User: The target is the magnesium transporter MgtE intracellular domain-containing protein from Halorhodospira.

Target sequence: MSITTEHHEHGLGVTARAEYADRLPAAAARRIVQMAPAERPAALSAMPDGEGLAAFLEMRPEAQASVLEHMERGPAARLANRLPFNTLARVLERMDPECRDEVVRNLRPLKRSRVETVLSGRLQ

Starting nanobody, numbered sequentially: EVQLVESGGGLVQPGRSLTLSCAASGFTISGSDVGWYRQAPGKQRELVAAIPDDETFYADSVKGRFTISRDNAKNSIYLQMNSLRPEDTALYYCAADDDDRNKLYWGQGTQVTVSS

The predicted pose of the binder on its target:
Amino acid sequence: MSITTEHHEHGLGVTARAEYADRLPAAAARRIVQMAPAERPAALSAMPDGEGLAAFLEMRPEAQASVLEHMERGPAARLANRLPFNTLARVLERMDPECRDEVVRNLRPLKRSRVETVLSGRLQ
Amino acid sequence: EVQLVESGGGLVQPGRSLTLSCAASGFTISGSDVGWYRQAPGKQRELVAAIPDDETFYADSVKGRFTISRDNAKNSIYLQMNSLRPEDTALYYCAADDDDRNKLYWGQGTQVTVSS
């Protein structure tokens, strides 16, 4: 049941498993959502890039929206452009309209067109 | 000079098929998002089909009838249009989203007219 990074050290029981579980994207997401909303973007950015995105994707859509709302414009656009479309759509539906419109304005042109086509009339 | 040149439009009867082609020059479409837009008389230009990354997208009005594809070796984008309807009548534009220039490029368009 336990997962360990050391093939020859099967005695790495609860402590090694707990440390490994803390690095899993879902565990990282849980730790980050316990922080104040304004601190969450910095915490995600401090993670290795692949790990930060993976943790973000484990968050509920409301938390994902909050992260984007507290990010600076450039980083928010870069993150939004990397999201799978269905994830982005759910996030955009939950964002404050002013923040949402700024994110949409900074999407790559074809991705922005897709958002406008699919979500037209559903975003205020 | 960056150019996108559409071809393959024409006048066809309802129910028939057309294949639109778009040749790109002056940049490489591999690594770009590519798509087809159309503009009917009196309407705004609308996205019809796109290949952003690995996922294809189709507007609801064309799903099951149109297929977008690209050939990176020929630097070309295609739109296969089957079961054409009068409401598909429009000027069709090829578009490419060039990451290096952060700019959307357009062709001059090719007219598709579906009428009896």

All structures and outcomes here are computed predictions, not laboratory measurements.

What does D97I in the binder do?

Reply: It is predicted to impair binding. In CDR3, D97 forms a salt bridge with target R108 and lies against P109 and L110. Isoleucine cannot keep that charge pairing, which may explain the loss, but the variant has no reliable pose to inspect. The starting design remains the parent.

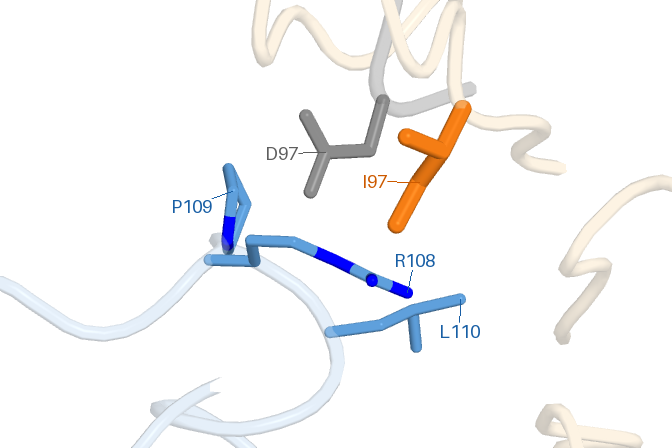
D97I beside target R108, P109 and L110, with the old side chain gray, the new one orange and target residues blue. In every panel, a dashed line is a polar contact in that particular model; some don't hold up in repeat predictions, and the text doesn't count them.

User: What about V34T+K103T?

Reply: The pair is predicted to improve binding and becomes the parent. Position 34 in CDR1 only grazes target L110 with either side chain. In CDR3, K103 has no steady partner, while T103 brushes target P109. Elsewhere, binder D53 gains a salt bridge to target R108, while binder E55 and D99 lose theirs to R114 and R108, respectively. Removing a lysine near a positive surface may help, but this variant cannot separate the two substitutions.

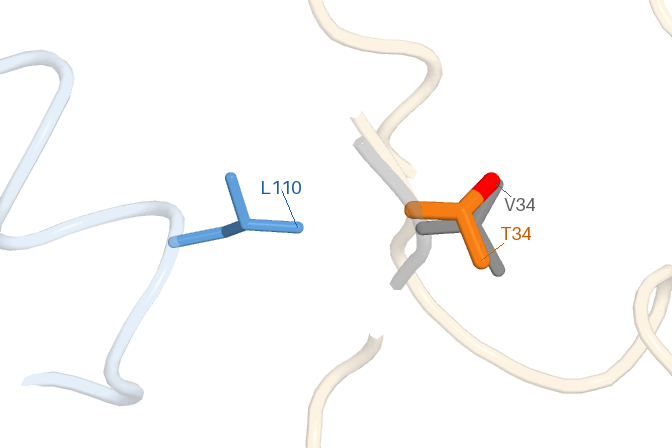
V34T next to target L110.

User: How does G35A+D54G fare?

Reply: It is predicted to destabilize the complex severely, so the parent stays. Binder G35 lightly touches target L110, and D54 in CDR2 pairs with target R114. The variant cannot be placed with confidence. Crowding by the added methyl group, loss of the charge, or both could be responsible.

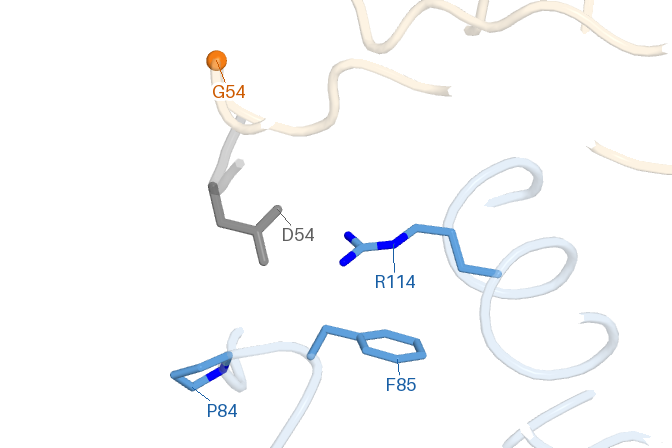
D54G laid onto the parent's pose, with target P84, F85 and R114.

User: And F57Y+L104M?

Reply: This pair is predicted to impair binding greatly and is dropped. In the parent, F57 in CDR2 rests against target R114, T117 and V118, and L104 in CDR3 against target P109. Tyrosine adds a hydroxyl that could be costly to bury, and methionine is more flexible than leucine. With no dependable pose, it is unclear which matters.

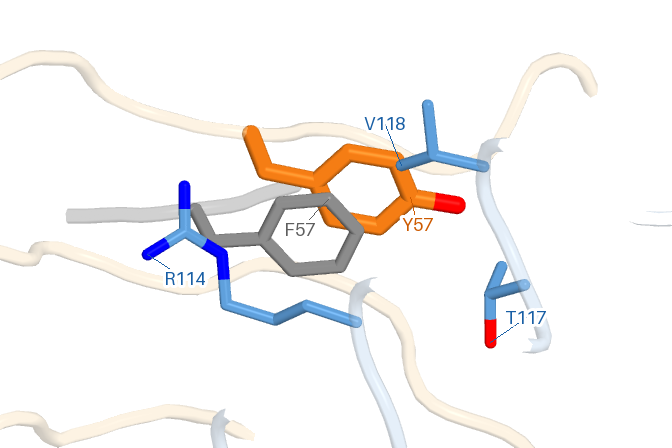
F57Y with target R114, T117 and V118.

User: What happens with D97W?

Reply: Tryptophan is predicted to stabilize the complex and is carried forward. In this parent, D97 touches target P109 and hydrogen-bonds to the backbone of L110, whereas W97 lies against R108 and P109. A broad aromatic ring can cover arginine and proline in a way isoleucine cannot, which may be why the two hydrophobic replacements differ, though their parents differ too. Binder D53 also gains a salt bridge to target K111, and binder E55 replaces D54 as the partner of target R114.

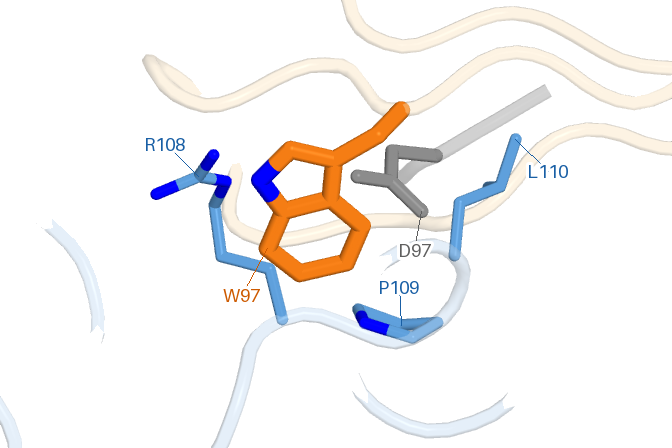
D97W beside target R108, P109 and L110.

User: What does the reversion T34V do?

Reply: Predicted binding is essentially unchanged, and the parent keeps T34. The two similarly shaped side chains both just skim target L110. This suggests that K103T matters more in the earlier pair, although it is not tested alone.

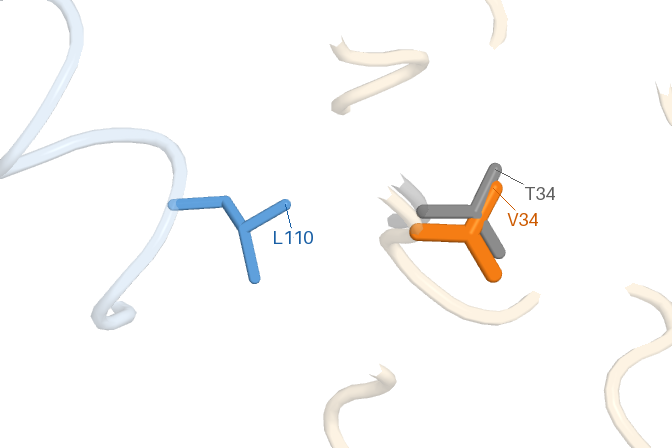
T34V next to target L110.

User: How about P52I?

Reply: It is predicted to improve binding, giving a new parent. P52 in CDR2 hardly reaches target R114, while I52 nestles against L110, K111 and R114. Lysine and arginine have hydrocarbon stems beneath their charged tips, so isoleucine plausibly fills a nonpolar patch that they form with the leucine.

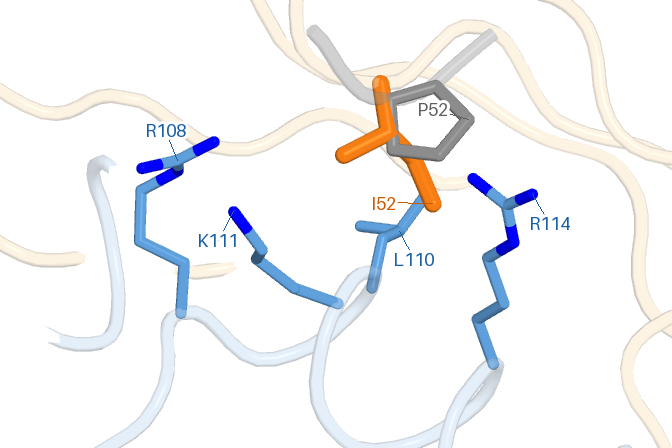
P52I among target R108, L110, K111 and R114.

User: And I52R?

Reply: Arginine is predicted to destabilize the complex sharply, so I52 stays. R52 still touches target L110 but leaves K111 and R114 to sit against R108, where the like charges probably repel. The binder shifts: its D33 gains contacts along target R108 to L110, while its framework residues Y37 and L47 lose their hold on target S113.

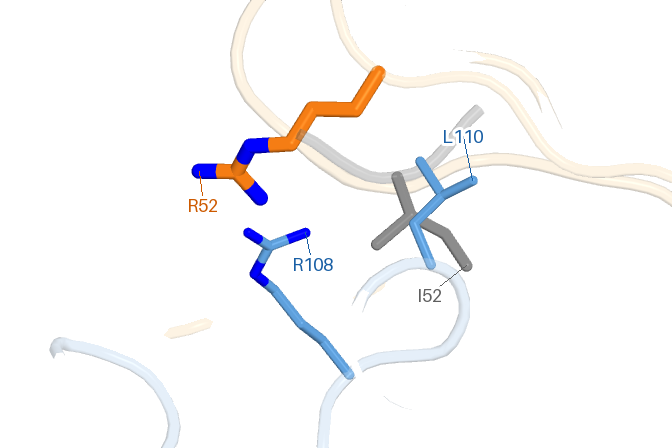
I52R with target R108 and L110, the parent laid onto the variant's pose.

User: What does D53V+A59L do?

Reply: It makes little difference to predicted binding and is not kept. Binder D53 forms salt bridges with target R108 and K111, whereas V53 only brushes R108. Position 59, also in CDR2, grazes target T117 either way. Binder E55 gains a hydrogen bond to the backbone of target F85, which might compensate, but the contacts do not clearly explain why losing the bridges costs so little.

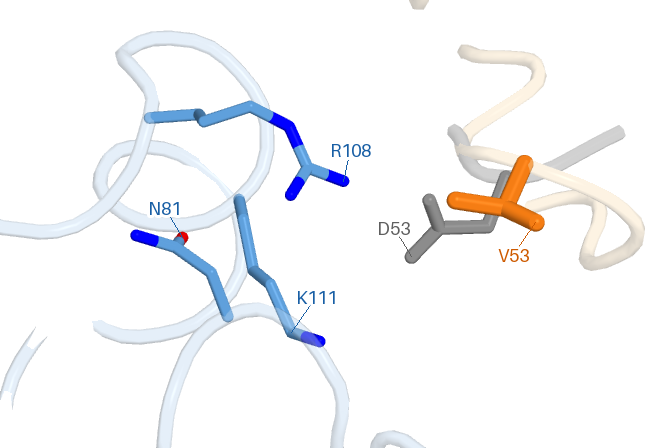
D53V near target N81, R108 and K111.

User: What about G35F+A59N?

Reply: Together they are predicted to impair binding severely, and the parent stands. Binder G35 and A59 make only glancing contact with target L110 and T117, respectively, and the variant has no trustworthy pose. Both variants that enlarge G35 fare badly, hinting at limited room, but each carries a second substitution.

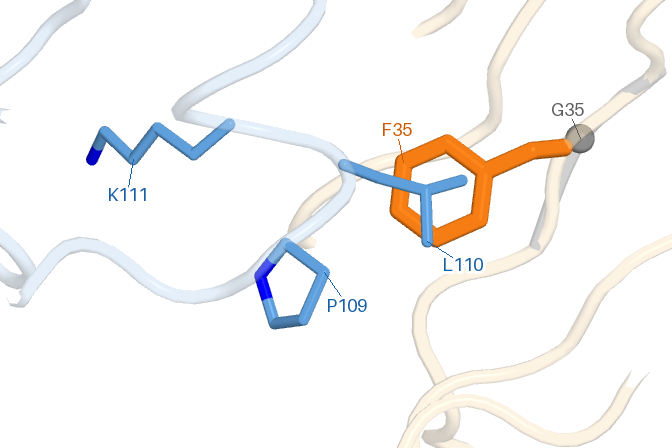
G35F laid onto the parent's pose, with target P109, L110 and K111.

User: How does I52D+F57W compare?

Reply: It is predicted to destabilize the complex greatly and is set aside. Binder D52 gives up isoleucine's packing and scarcely reaches target R108 and R114, while neighbouring binder D53 loses its salt bridges. W57 keeps phenylalanine's contacts with target R114, T117 and V118. The contact changes point toward position 52, but a cost from the larger ring at 57 cannot be excluded.

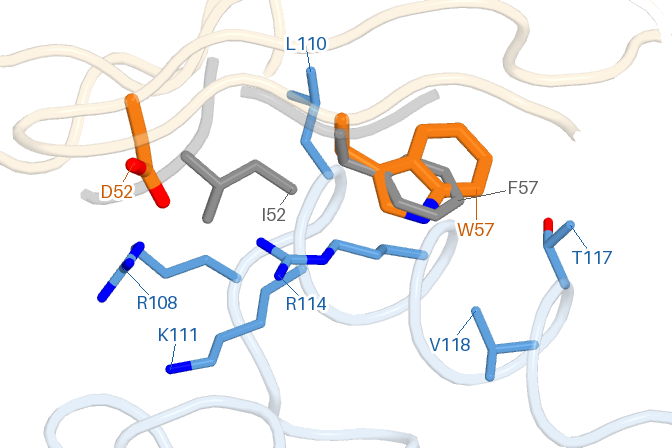
I52D+F57W with target R108, L110, K111, R114, T117 and V118.

User: And I52W by itself?

Reply: This substitution is predicted to impair binding strongly, so the parent keeps isoleucine. W52 still meets target L110 and R114 but loses K111, which also loses its salt bridge to binder D53. Hydrophobicity alone seems insufficient here, as the rigid ring may be too bulky for the space isoleucine fills.

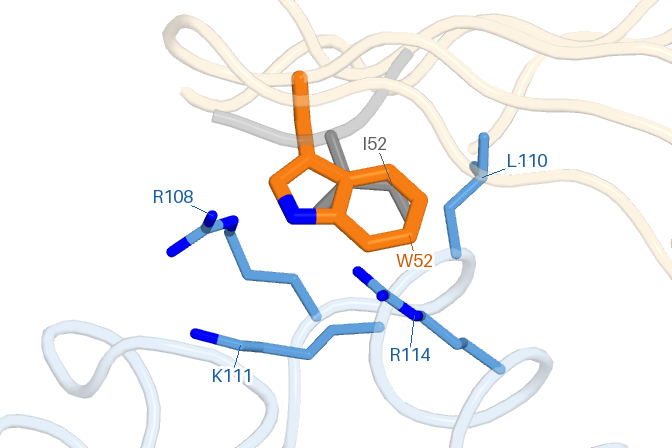
I52W among target R108, L110, K111 and R114.

User: What comes of D33E+E55D?

Reply: The swap is predicted to destabilize the complex and is not adopted. In CDR1, E33 keeps aspartate's salt bridge to target R108 and its contact with L110, and adds packing against R108. Binder D55 still pairs with target R114. These contacts do not explain the loss, though altered side-chain lengths could strain either bridge.

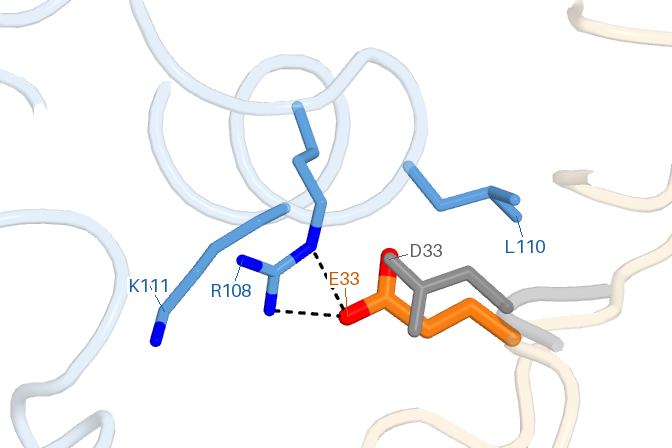
D33E beside target R108, L110 and K111.

User: What does T34V do in the current parent?

Reply: It is again predicted to leave binding about the same, and T34 stays. Either residue makes only marginal contact with target L110, so the hydroxyl appears to matter little.

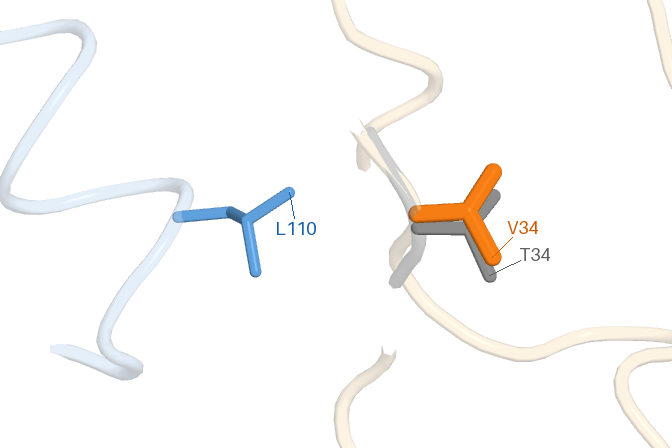
T34V with target L110.

User: How about I52Y+W97H?

Reply: The combination is predicted to impair binding heavily and is dropped. It replaces both the isoleucine against target L110, K111 and R114 and the tryptophan against target R108 and P109, and no reliable pose emerges. Tyrosine may be too bulky, or histidine too small and polar, but their effects cannot be separated.

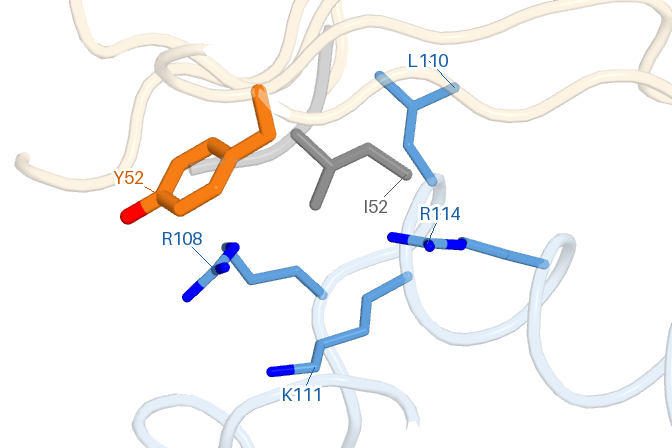
I52Y among target R108, L110, K111 and R114.

User: And D53L?

Reply: Leucine is predicted to destabilize the complex, so D53 stays. L53 trades the salt bridges with target R108 and K111 for packing against target R82. Lost charge pairing may contribute, but D53V+A59L loses the same bridges with little effect, so side-chain shape or the accompanying substitution probably matters too.

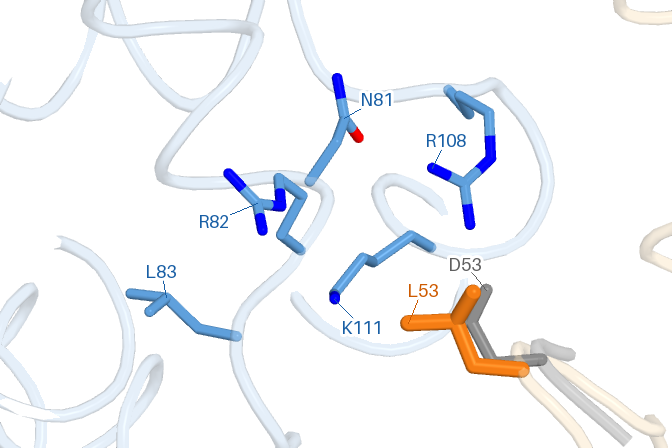
D53L near target N81, R82, L83, R108 and K111.

User: Which design is best overall, and what does this target want from a binder?

Reply: The best is V34T+P52I+D97W+K103T, which has a confidently modelled interface and is predicted to improve binding greatly over the start.

Its sequence: EVQLVESGGGLVQPGRSLTLSCAASGFTISGSDTGWYRQAPGKQRELVAAIIDDETFYADSVKGRFTISRDNAKNSIYLQMNSLRPEDTALYYCAAWDDDRNTLYWGQGTQVTVSS

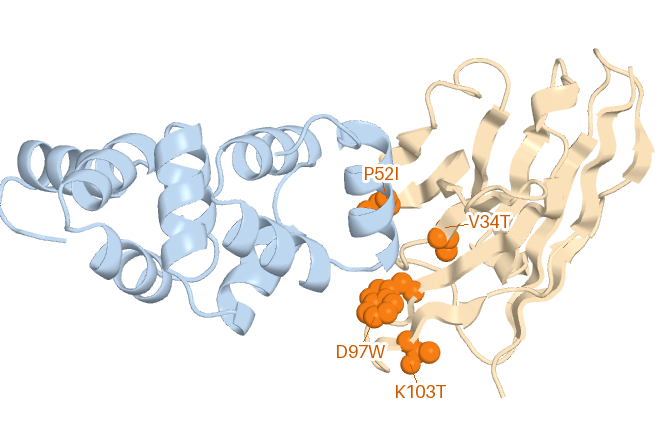
The whole final complex, with the target pale blue, the binder pale orange and side chains that differ from the start as orange spheres.

The predictions favor a binder that meets the target's positive, mostly helical stretch from R108 to V118 with both acidic groups and well-fitted nonpolar ones. The clearest preferences are isoleucine at binder position 52, against target L110, K111 and R114, and tryptophan at 97, against target R108 and P109.

Among the binder's acids, D33 pairs with target R108, D53 with R108 and K111, and E55 with R114. Binder F57 covers target R114, T117 and V118, and binder L104 meets target P109. From the framework, Y37 hydrogen-bonds to target S113, and L47 rests against target S113 and R114. Binder position 34 accepts threonine or valine.

The predictions disfavor a positive charge or a large ring at 52, leucine at 53 and isoleucine at 97. They also lean toward keeping D33, G35, D54, E55, F57 and L104 unchanged in the binder, though that evidence comes only from paired substitutions.